The binder covers a mostly helical surface of an ATP-binding cassette domain-containing protein from Hyphomicrobiales, where leucines and phenylalanines lie among polar and charged residues, with loops alongside. The binder is a nanobody (VHH), numbered sequentially along its chain rather than by an antibody scheme. All structures and binding effects described here are computed, and confirming them would take experiments.

Target sequence: MPASSTVLQIRSLTKILESGGSRFELRIPDLSFQRGRFYGIVGRSGSGKSSLLDLLAMVSRPTMVDTYELIADRETVDLANIVQSGDDAEISRIRLRHFGYILQSGGLFSFLTVRENLQLPFILAGIEVNEDTIRQFVELYDMVAQLDKKPSQLSGGQRQRVSILRALSLSPQIVLADEPTASVDENMAEVIVGELKRLSQLNGVTVIMVSHDLDLVRSFADEIITLRPEMIGANSTLSVIGQGGAG

Starting nanobody, the first reference: DVQLVESGGGLVQPGGSLRLSCAASGFTFSDYNMGWFRQAPGKEREFIGAINLDGSETFYAVSVKGRFTISRDNSKNTLYLQMNSLRPEDTAVYYCAAAHGFFNLINKRVVYWGQGTLVTVSS

Predicted complex (target, then binder):
Amino acid sequence: MPASSTVLQIRSLTKILESGGSRFELRIPDLSFQRGRFYGIVGRSGSGKSSLLDLLAMVSRPTMVDTYELIADRETVDLANIVQSGDDAEISRIRLRHFGYILQSGGLFSFLTVRENLQLPFILAGIEVNEDTIRQFVELYDMVAQLDKKPSQLSGGQRQRVSILRALSLSPQIVLADEPTASVDENMAEVIVGELKRLSQLNGVTVIMVSHDLDLVRSFADEIITLRPEMIGANSTLSVIGQGGAG
Amino acid sequence: DVQLVESGGGLVQPGGSLRLSCAASGFTFSDYNMGWFRQAPGKEREFIGAINLDGSETFYAVSVKGRFTISRDNSKNTLYLQMNSLRPEDTAVYYCAAAHGFFNLINKRVVYWGQGTLVTVSS
Repeated sequence: MPASSTVLQIRSLTKILESGGSRFELRIPDLSFQRGRFYGIVGRSGSGKSSLLDLLAMVSRPTMVDTYELIADRETVDLANIVQSGDDAEISRIRLRHFGYILQSGGLFSFLTVRENLQLPFILAGIEVNEDTIRQFVELYDMVAQLDKKPSQLSGGQRQRVSILRALSLSPQIVLADEPTASVDENMAEVIVGELKRLSQLNGVTVIMVSHDLDLVRSFADEIITLRPEMIGANSTLSVIGQGGAG
Repeated sequence: DVQLVESGGGLVQPGGSLRLSCAASGFTFSDYNMGWFRQAPGKEREFIGAINLDGSETFYAVSVKGRFTISRDNSKNTLYLQMNSLRPEDTAVYYCAAAHGFFNLINKRVVYWGQGTLVTVSS
């Protein structure tokens, strides 16, 4: 366990997106994410942040890839094979077992209570969960009184706390957070990201957070990945991430 | 050979105190989050609380918060549970547990379970 700390390894990955006469290329020569660390992804609009998140979430396939591996304590999962094969069932199983996701708006189902939103990952994974387990999760944020409320009855900060608990509840290897504080005020944003970092560290979970808030990222991230797109033609943009090599 | 051995259980009157110990061997104690559980006769095993790798953070179930204190000594490979203001409802077999994270403890996804020690709270 202490011998290796890499949880996700990417080498020689390219994603090309073409739409409406425009071309965008994301290139990852060499990028690794370490277990239990908090990563911030920053960059201006159009820099490829959404494209990078889509790749990491296995929502989109790379155009080319050499190495794309998820390294769990007991196994190494060859994501390159899985995503290139297009086996949607296997991709969904891996997302459910190894990934958590926090959306900009919290991503809670509005017709479900807090309790039901927190139960959903267990139900989808076929794992029995009892009421005491759910109570213990919400106690981490002193939110037991909100268990039977629906998201519309919660503050923005409370919704994001439930979203964080849901994302971490199955102890995933990686949590992807897509602008998790965009809908809360600045003071609450610091509270929310601090809580996410604390809980992820308690569970050894790697966080990869996209944010426009540079001060927030600098305050909490262990490492920052800056996307700097370059125009390489009239309608062509390139973003290169990580260690660039002659290859 | 992994072992988690609890001790310090016994009979105590309501309002009394007990201190449980859990001695760990056969694994690197400081690499694990540790927790306490209890199981009353005829009931499911209940999560009581957790403590992180270096002991800097603890978390407690509502039923014991303010009465129980978890601590650990990594130099002695020992986990502790200080139980104060004991009630008859605290009567149970108490288990220590090792896991890879607080959420795994809460979910009962435990790597190593202890053998258990009986605590009886009765007049």

Each mutant is made from the reference, the best design up to that point, and compared with it. Mutations are always in the binder.

## Mutant 1: Lys108→Arg

Against the reference, Lys108→Arg wins on predicted affinity by a wide margin. The starting nanobody cannot be placed on the target with confidence, whereas the mutant adopts a defined position, with Arg108 in CDR3 resting against target Asn130. Both side chains are positive, so the gain may come from the flat guanidinium group, which offers a broader surface and more hydrogen-bond donors than the lysine amine. This mutant becomes the reference.

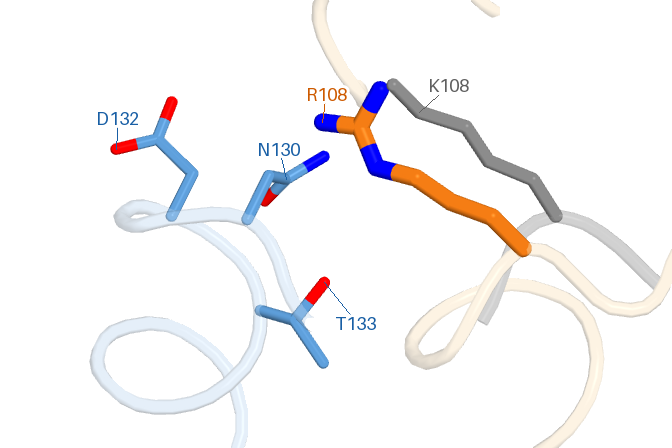
Lys108→Arg is shown with target Asn130, Asp132 and Thr133, with the old side chain gray, the new one orange and target residues blue. Each close-up shows one of several predicted models, with close polar atoms joined by dashes; the text counts only contacts that most of the models share.

## Mutant 2: Asn33→Asp

For Asn33→Asp, the prediction is that binding is sharply down. Asn33 in CDR1 only grazes target Leu202, yet the mutant has no reliable binding mode. So light a contact does not explain the loss, although a charge beside a hydrophobic side chain may be costly. Asn33 stays.

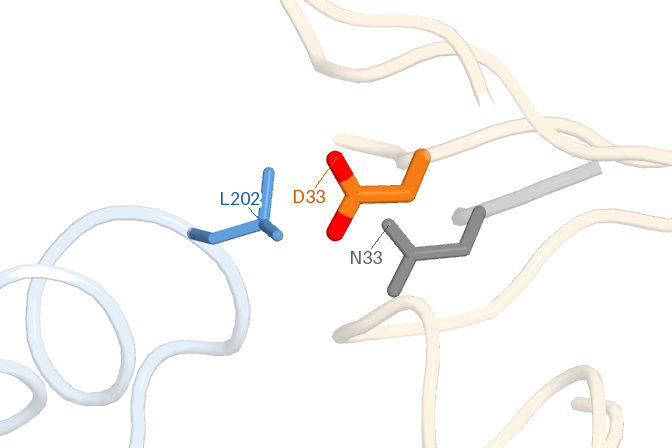
Asn33→Asp is shown with target Leu202.

## Mutant 3: Ser56→Asp + Arg108→Gly + Val111→Asp

With Ser56→Asp + Arg108→Gly + Val111→Asp, the modelled grip on the target loosens greatly. Neither Ser56 in CDR2 nor Val111 in CDR3 touches the target consistently in the reference, while Arg108 lies against target Asn130. The mutant can no longer be placed confidently. Removal of the arginine is a plausible cause, but its effect cannot be separated from that of the added negative charges. The reference is unchanged.

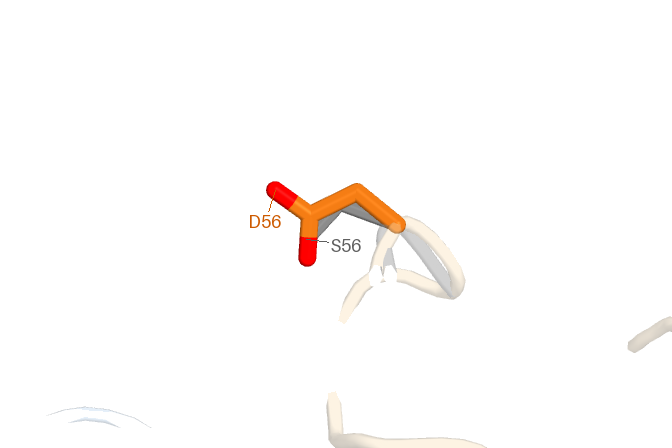
Ser56→Asp is overlaid on the reference pose, with no target residue near enough to be drawn.

## Mutant 4: Phe103→Ser + Asn104→Asp + Arg108→Asn

Upon Phe103→Ser + Asn104→Asp + Arg108→Asn, all in CDR3, the complex is expected to form far less readily. In the reference, Phe103 nestles among target Phe137, Leu140, Leu165, Leu168, Leu199 and Asn203, and its backbone hydrogen-bonds to that asparagine. Binder Asn104 bonds to target Ser171, and Arg108 meets target Asn130. The mutant has no dependable placement. Serine probably leaves the hydrophobic pocket unfilled, though any of the three mutations may contribute. None is kept.

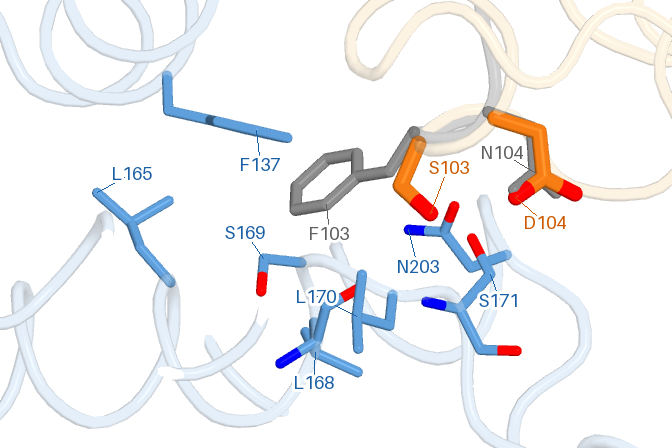
Phe103→Ser + Asn104→Asp is overlaid on the reference pose, with target residues including Phe137, Leu168, Ser171 and Asn203.

## Mutant 5: Phe102→Leu

In terms of predicted binding, Phe102→Leu makes the binder far inferior to the reference. This CDR3 position keeps its backbone hydrogen bond to target Asn203, but its side chain now meets target Leu140 instead of Leu202. Binder Asn107 and Arg108 give up their contacts with target Phe137 and Asn130 and bond to target Ser171 and Thr133, respectively. The ring may help seat the whole loop, a role the new polar contacts apparently cannot replace. Phe102 stays.

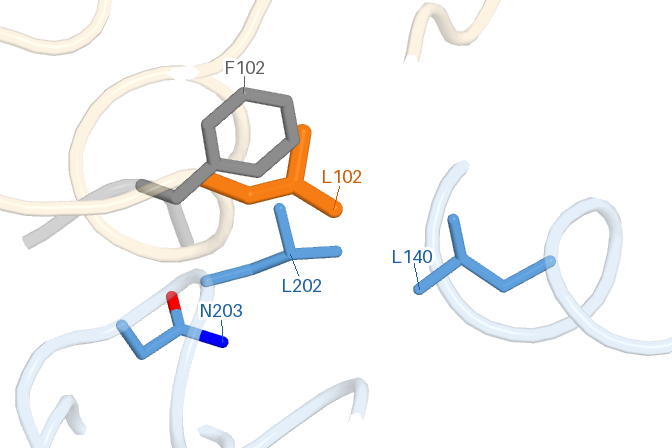
Phe102→Leu is shown with target Leu140, Leu202 and Asn203.

## Mutant 6: Phe103→Tyr

Given Phe103→Tyr, the binder is predicted to bind far better. Tyr103 keeps the contacts with target Leu140, Leu168, Leu199 and Asn203, including the backbone hydrogen bond, and exchanges target Phe137 and Leu165 for Leu202. Around it, the backbones of binder Phe102 and target Leu202 form a hydrogen bond, and binder Asn104 bonds to target Asn203. Binder Asn107 bonds to target Ser171 and leaves target Phe122. The new hydroxyl has no evident bonding partner, so the gain may arise from a reseating of CDR3. This mutant becomes the reference.

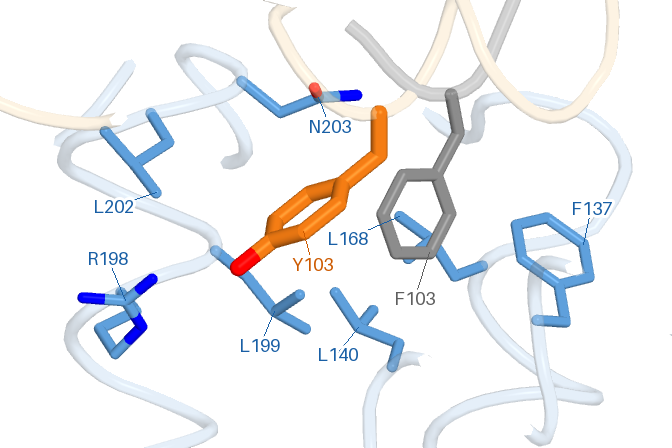
Phe103→Tyr is shown with target residues including Phe137, Leu140, Leu168, Leu199, Leu202 and Asn203.

## Mutant 7: Leu53→Trp

Against the reference, Leu53→Trp loses on predicted affinity. Leu53 in CDR2 makes no persistent contact with the target, and tryptophan only brushes target Met1. The large ring thus finds little to lie against, but the contacts give no clear reason for the decline. The reference is unchanged.

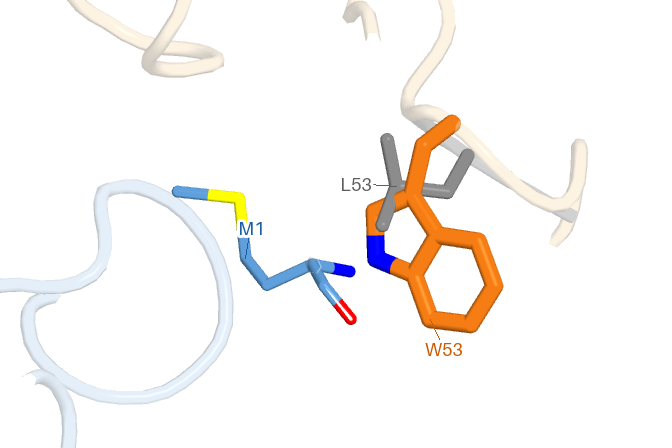
Leu53→Trp is shown with target Met1.

## Mutant 8: Tyr103→Trp

For Tyr103→Trp, computed binding is steeply down. Tyrosine occupies the target's leucine-lined pocket and bonds through its backbone to target Asn203, whereas the tryptophan mutant finds no well-defined position. The double ring is probably too bulky or differently shaped, which suggests that aromatic character alone is not enough. Tyr103 stays.

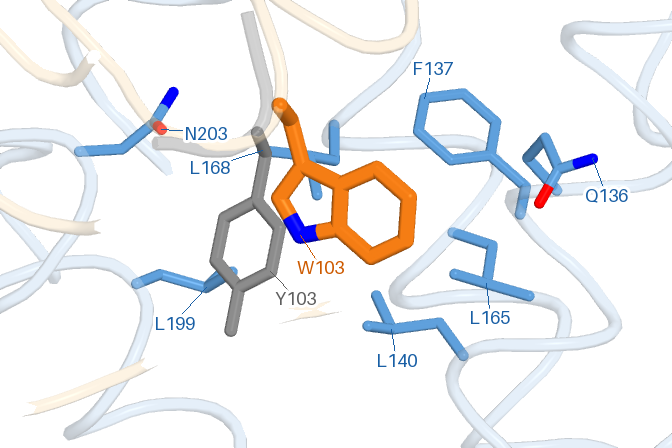
Tyr103→Trp is overlaid on the reference pose, with target residues including Phe137, Leu140, Leu168 and Leu199.

## Mutant 9: Phe59→Tyr + Tyr103→Trp + Ile106→Leu

With Phe59→Tyr + Tyr103→Trp + Ile106→Leu, the predicted grip loosens greatly. In the reference, Phe59 in CDR2 covers target Glu139 and Leu140, while Ile106 in CDR3 lies against target Gln136 and Phe137 and bonds through its backbone to target Thr133. The mutant's placement is uncertain. Because Tyr103→Trp alone has a similar effect, little can be concluded about the other two mutations. None is kept.

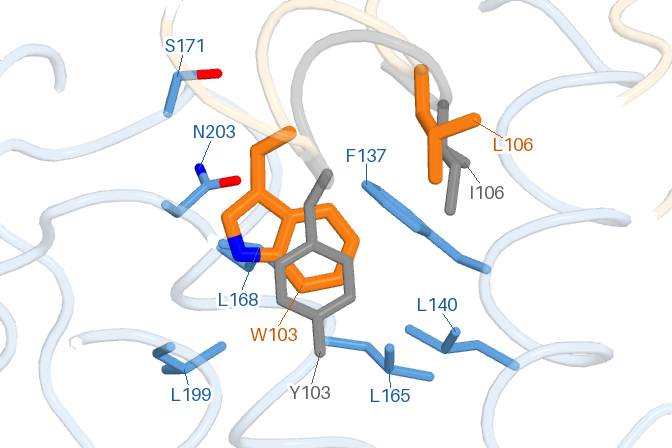
Tyr103→Trp + Ile106→Leu is overlaid on the reference pose, with target residues including Phe137, Leu140, Leu168 and Ser171.

## Mutant 10: Glu57→Gln

Upon Glu57→Gln, the complex is predicted to form much less readily. Glu57 in CDR2 makes a salt bridge with target Arg198 and touches target Leu202. Glutamine, similar in size but neutral, keeps only the leucine contact, while binder Asn104 gains a backbone hydrogen bond to target Asn203. The likely cost is losing the charge pair with little to compensate for it. The reference is unchanged.

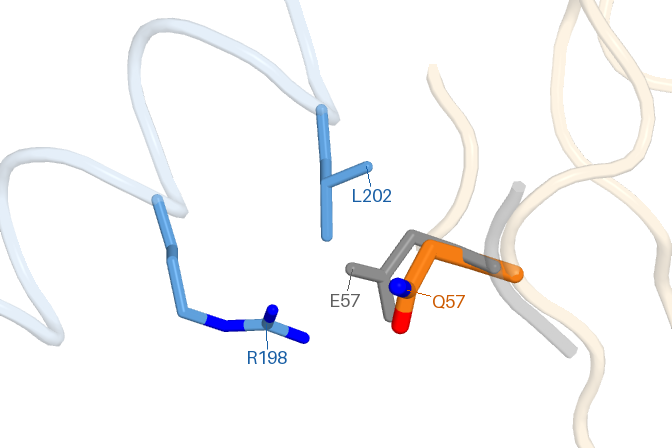
Glu57→Gln is shown with target Arg198 and Leu202.

## Mutant 11: Leu53→Trp + Glu57→Tyr + Arg109→Phe

In terms of modelled binding, Leu53→Trp + Glu57→Tyr + Arg109→Phe makes the binder superior to the reference. Trp53 has no lasting target contact. Tyr57 gives up the salt bridge to target Arg198 but still rests on target Leu202. In CDR3, Phe109 keeps the contacts with target Leu170 and Ser171 while removing a positive charge close to target Arg97. Binder Arg108 loses a hydrogen bond to target Thr133.

Relief of charge repulsion may contribute, and a ring at position 57 may cover the leucine better than glutamine does. Neither effect is isolated, and Leu53→Trp alone is unfavorable, so the gain can be assigned only to the combination. All three mutations enter the reference.

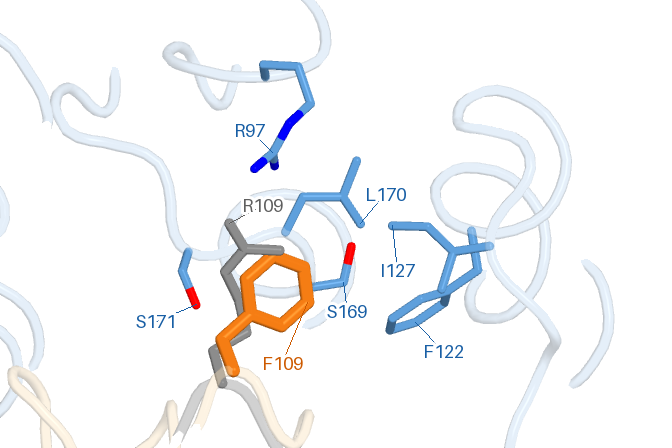
Arg109→Phe is shown with target Arg97, Phe122, Ile127, Ser169, Leu170 and Ser171.

## Mutant 12: Tyr103→Arg

Given Tyr103→Arg, the binder is expected to bind far worse. Tyrosine sits among target Leu140, Leu168, Leu199 and Leu202, but with arginine no convincing complex emerges. Burying a charge among these nonpolar side chains is probably too costly. Tyr103 stays.

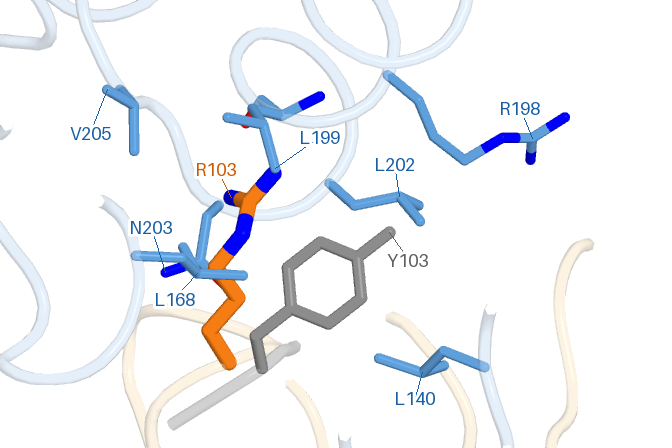
Tyr103→Arg is overlaid on the reference pose, with target residues including Leu140, Leu168, Arg198, Leu199 and Leu202.

## Mutant 13: Tyr103→Phe

Against the reference, the reversion Tyr103→Phe loses on predicted affinity. Phenylalanine remains in the pocket and keeps the backbone bond to target Asn203, but touches target Phe137 in place of Leu202. Binder Asn104 loses its hydrogen bond to target Asn203, and binder Phe109 trades target Ser171 for Ile127. This partly reverses the changes in mutant 6 and supports the idea that tyrosine helps position its neighbors. The reference is unchanged.

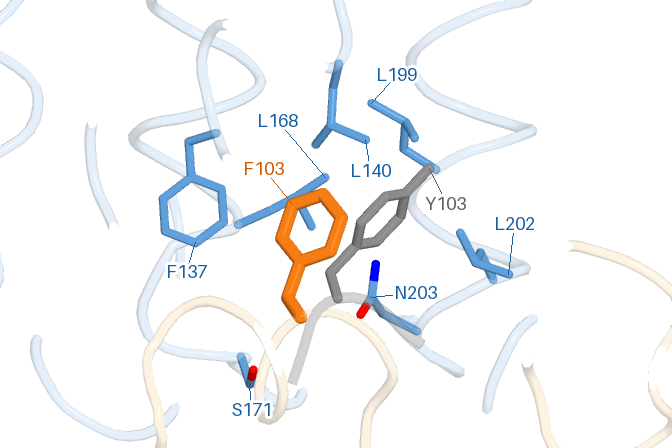
Tyr103→Phe is shown with target residues including Phe137, Leu140, Ser171, Leu202 and Asn203.

## Mutant 14: Tyr103→Ser

For Tyr103→Ser, the prediction is that binding is far down. The tyrosine ring spans the target's pocket leucines, whereas the serine mutant cannot be positioned reliably. Here serine is tested alone, unlike in mutant 4, and it appears too small and polar to fill the site. Tyr103 stays.

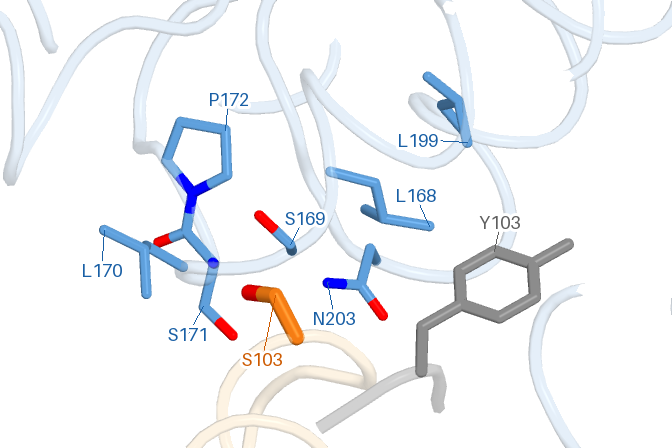
Tyr103→Ser is overlaid on the reference pose, with target residues including Leu168, Ser171, Leu199 and Asn203.

## The final design and its interface

The best design overall is mutant 11, which differs from the start by Leu53→Trp + Glu57→Tyr + Phe103→Tyr + Lys108→Arg + Arg109→Phe. It is predicted to bind far better than the starting nanobody, through a confidently modelled interface.

Final sequence: DVQLVESGGGLVQPGGSLRLSCAASGFTFSDYNMGWFRQAPGKEREFIGAINWDGSYTFYAVSVKGRFTISRDNSKNTLYLQMNSLRPEDTAVYYCAAAHGFYNLINRFVVYWGQGTLVTVSS

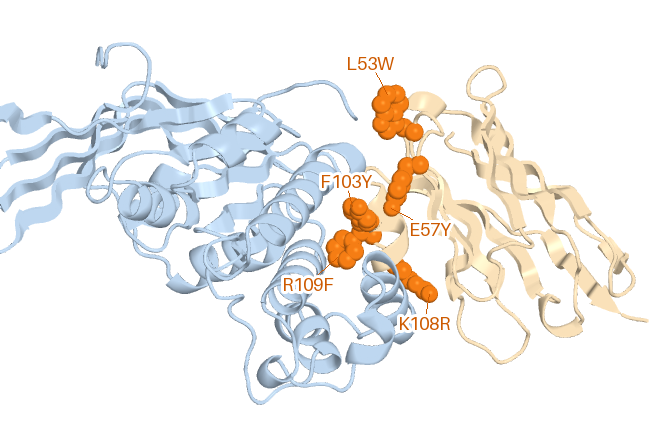
The whole final complex is shown with the target pale blue, the binder pale orange and the side chains that differ from the start as orange spheres.

The predictions favor a binder whose CDR3 places a single aromatic ring at position 103 among target Leu140, Leu168, Leu199 and Leu202, with tyrosine ahead of phenylalanine. Beside it they favor phenylalanine over leucine at 102. At 108 they favor arginine over lysine, and in the final complex it forms a salt bridge with target Asp132. Between these positions, binder Asn104 and Asn107 supply hydrogen bonds to target Ser169, Ser171 and Asn203, and binder Ile106 covers target Gln136, Phe137 and Leu140, although none of the three is tested alone.

Around this core, Tyr57 against target Leu202 and an uncharged Phe109 against target Leu170 are favored as part of a combination that also includes Trp53. The predictions advise against tryptophan, arginine or serine at binder position 103, aspartate at 33, tryptophan at 53 on its own, and simply neutralizing Glu57 to glutamine.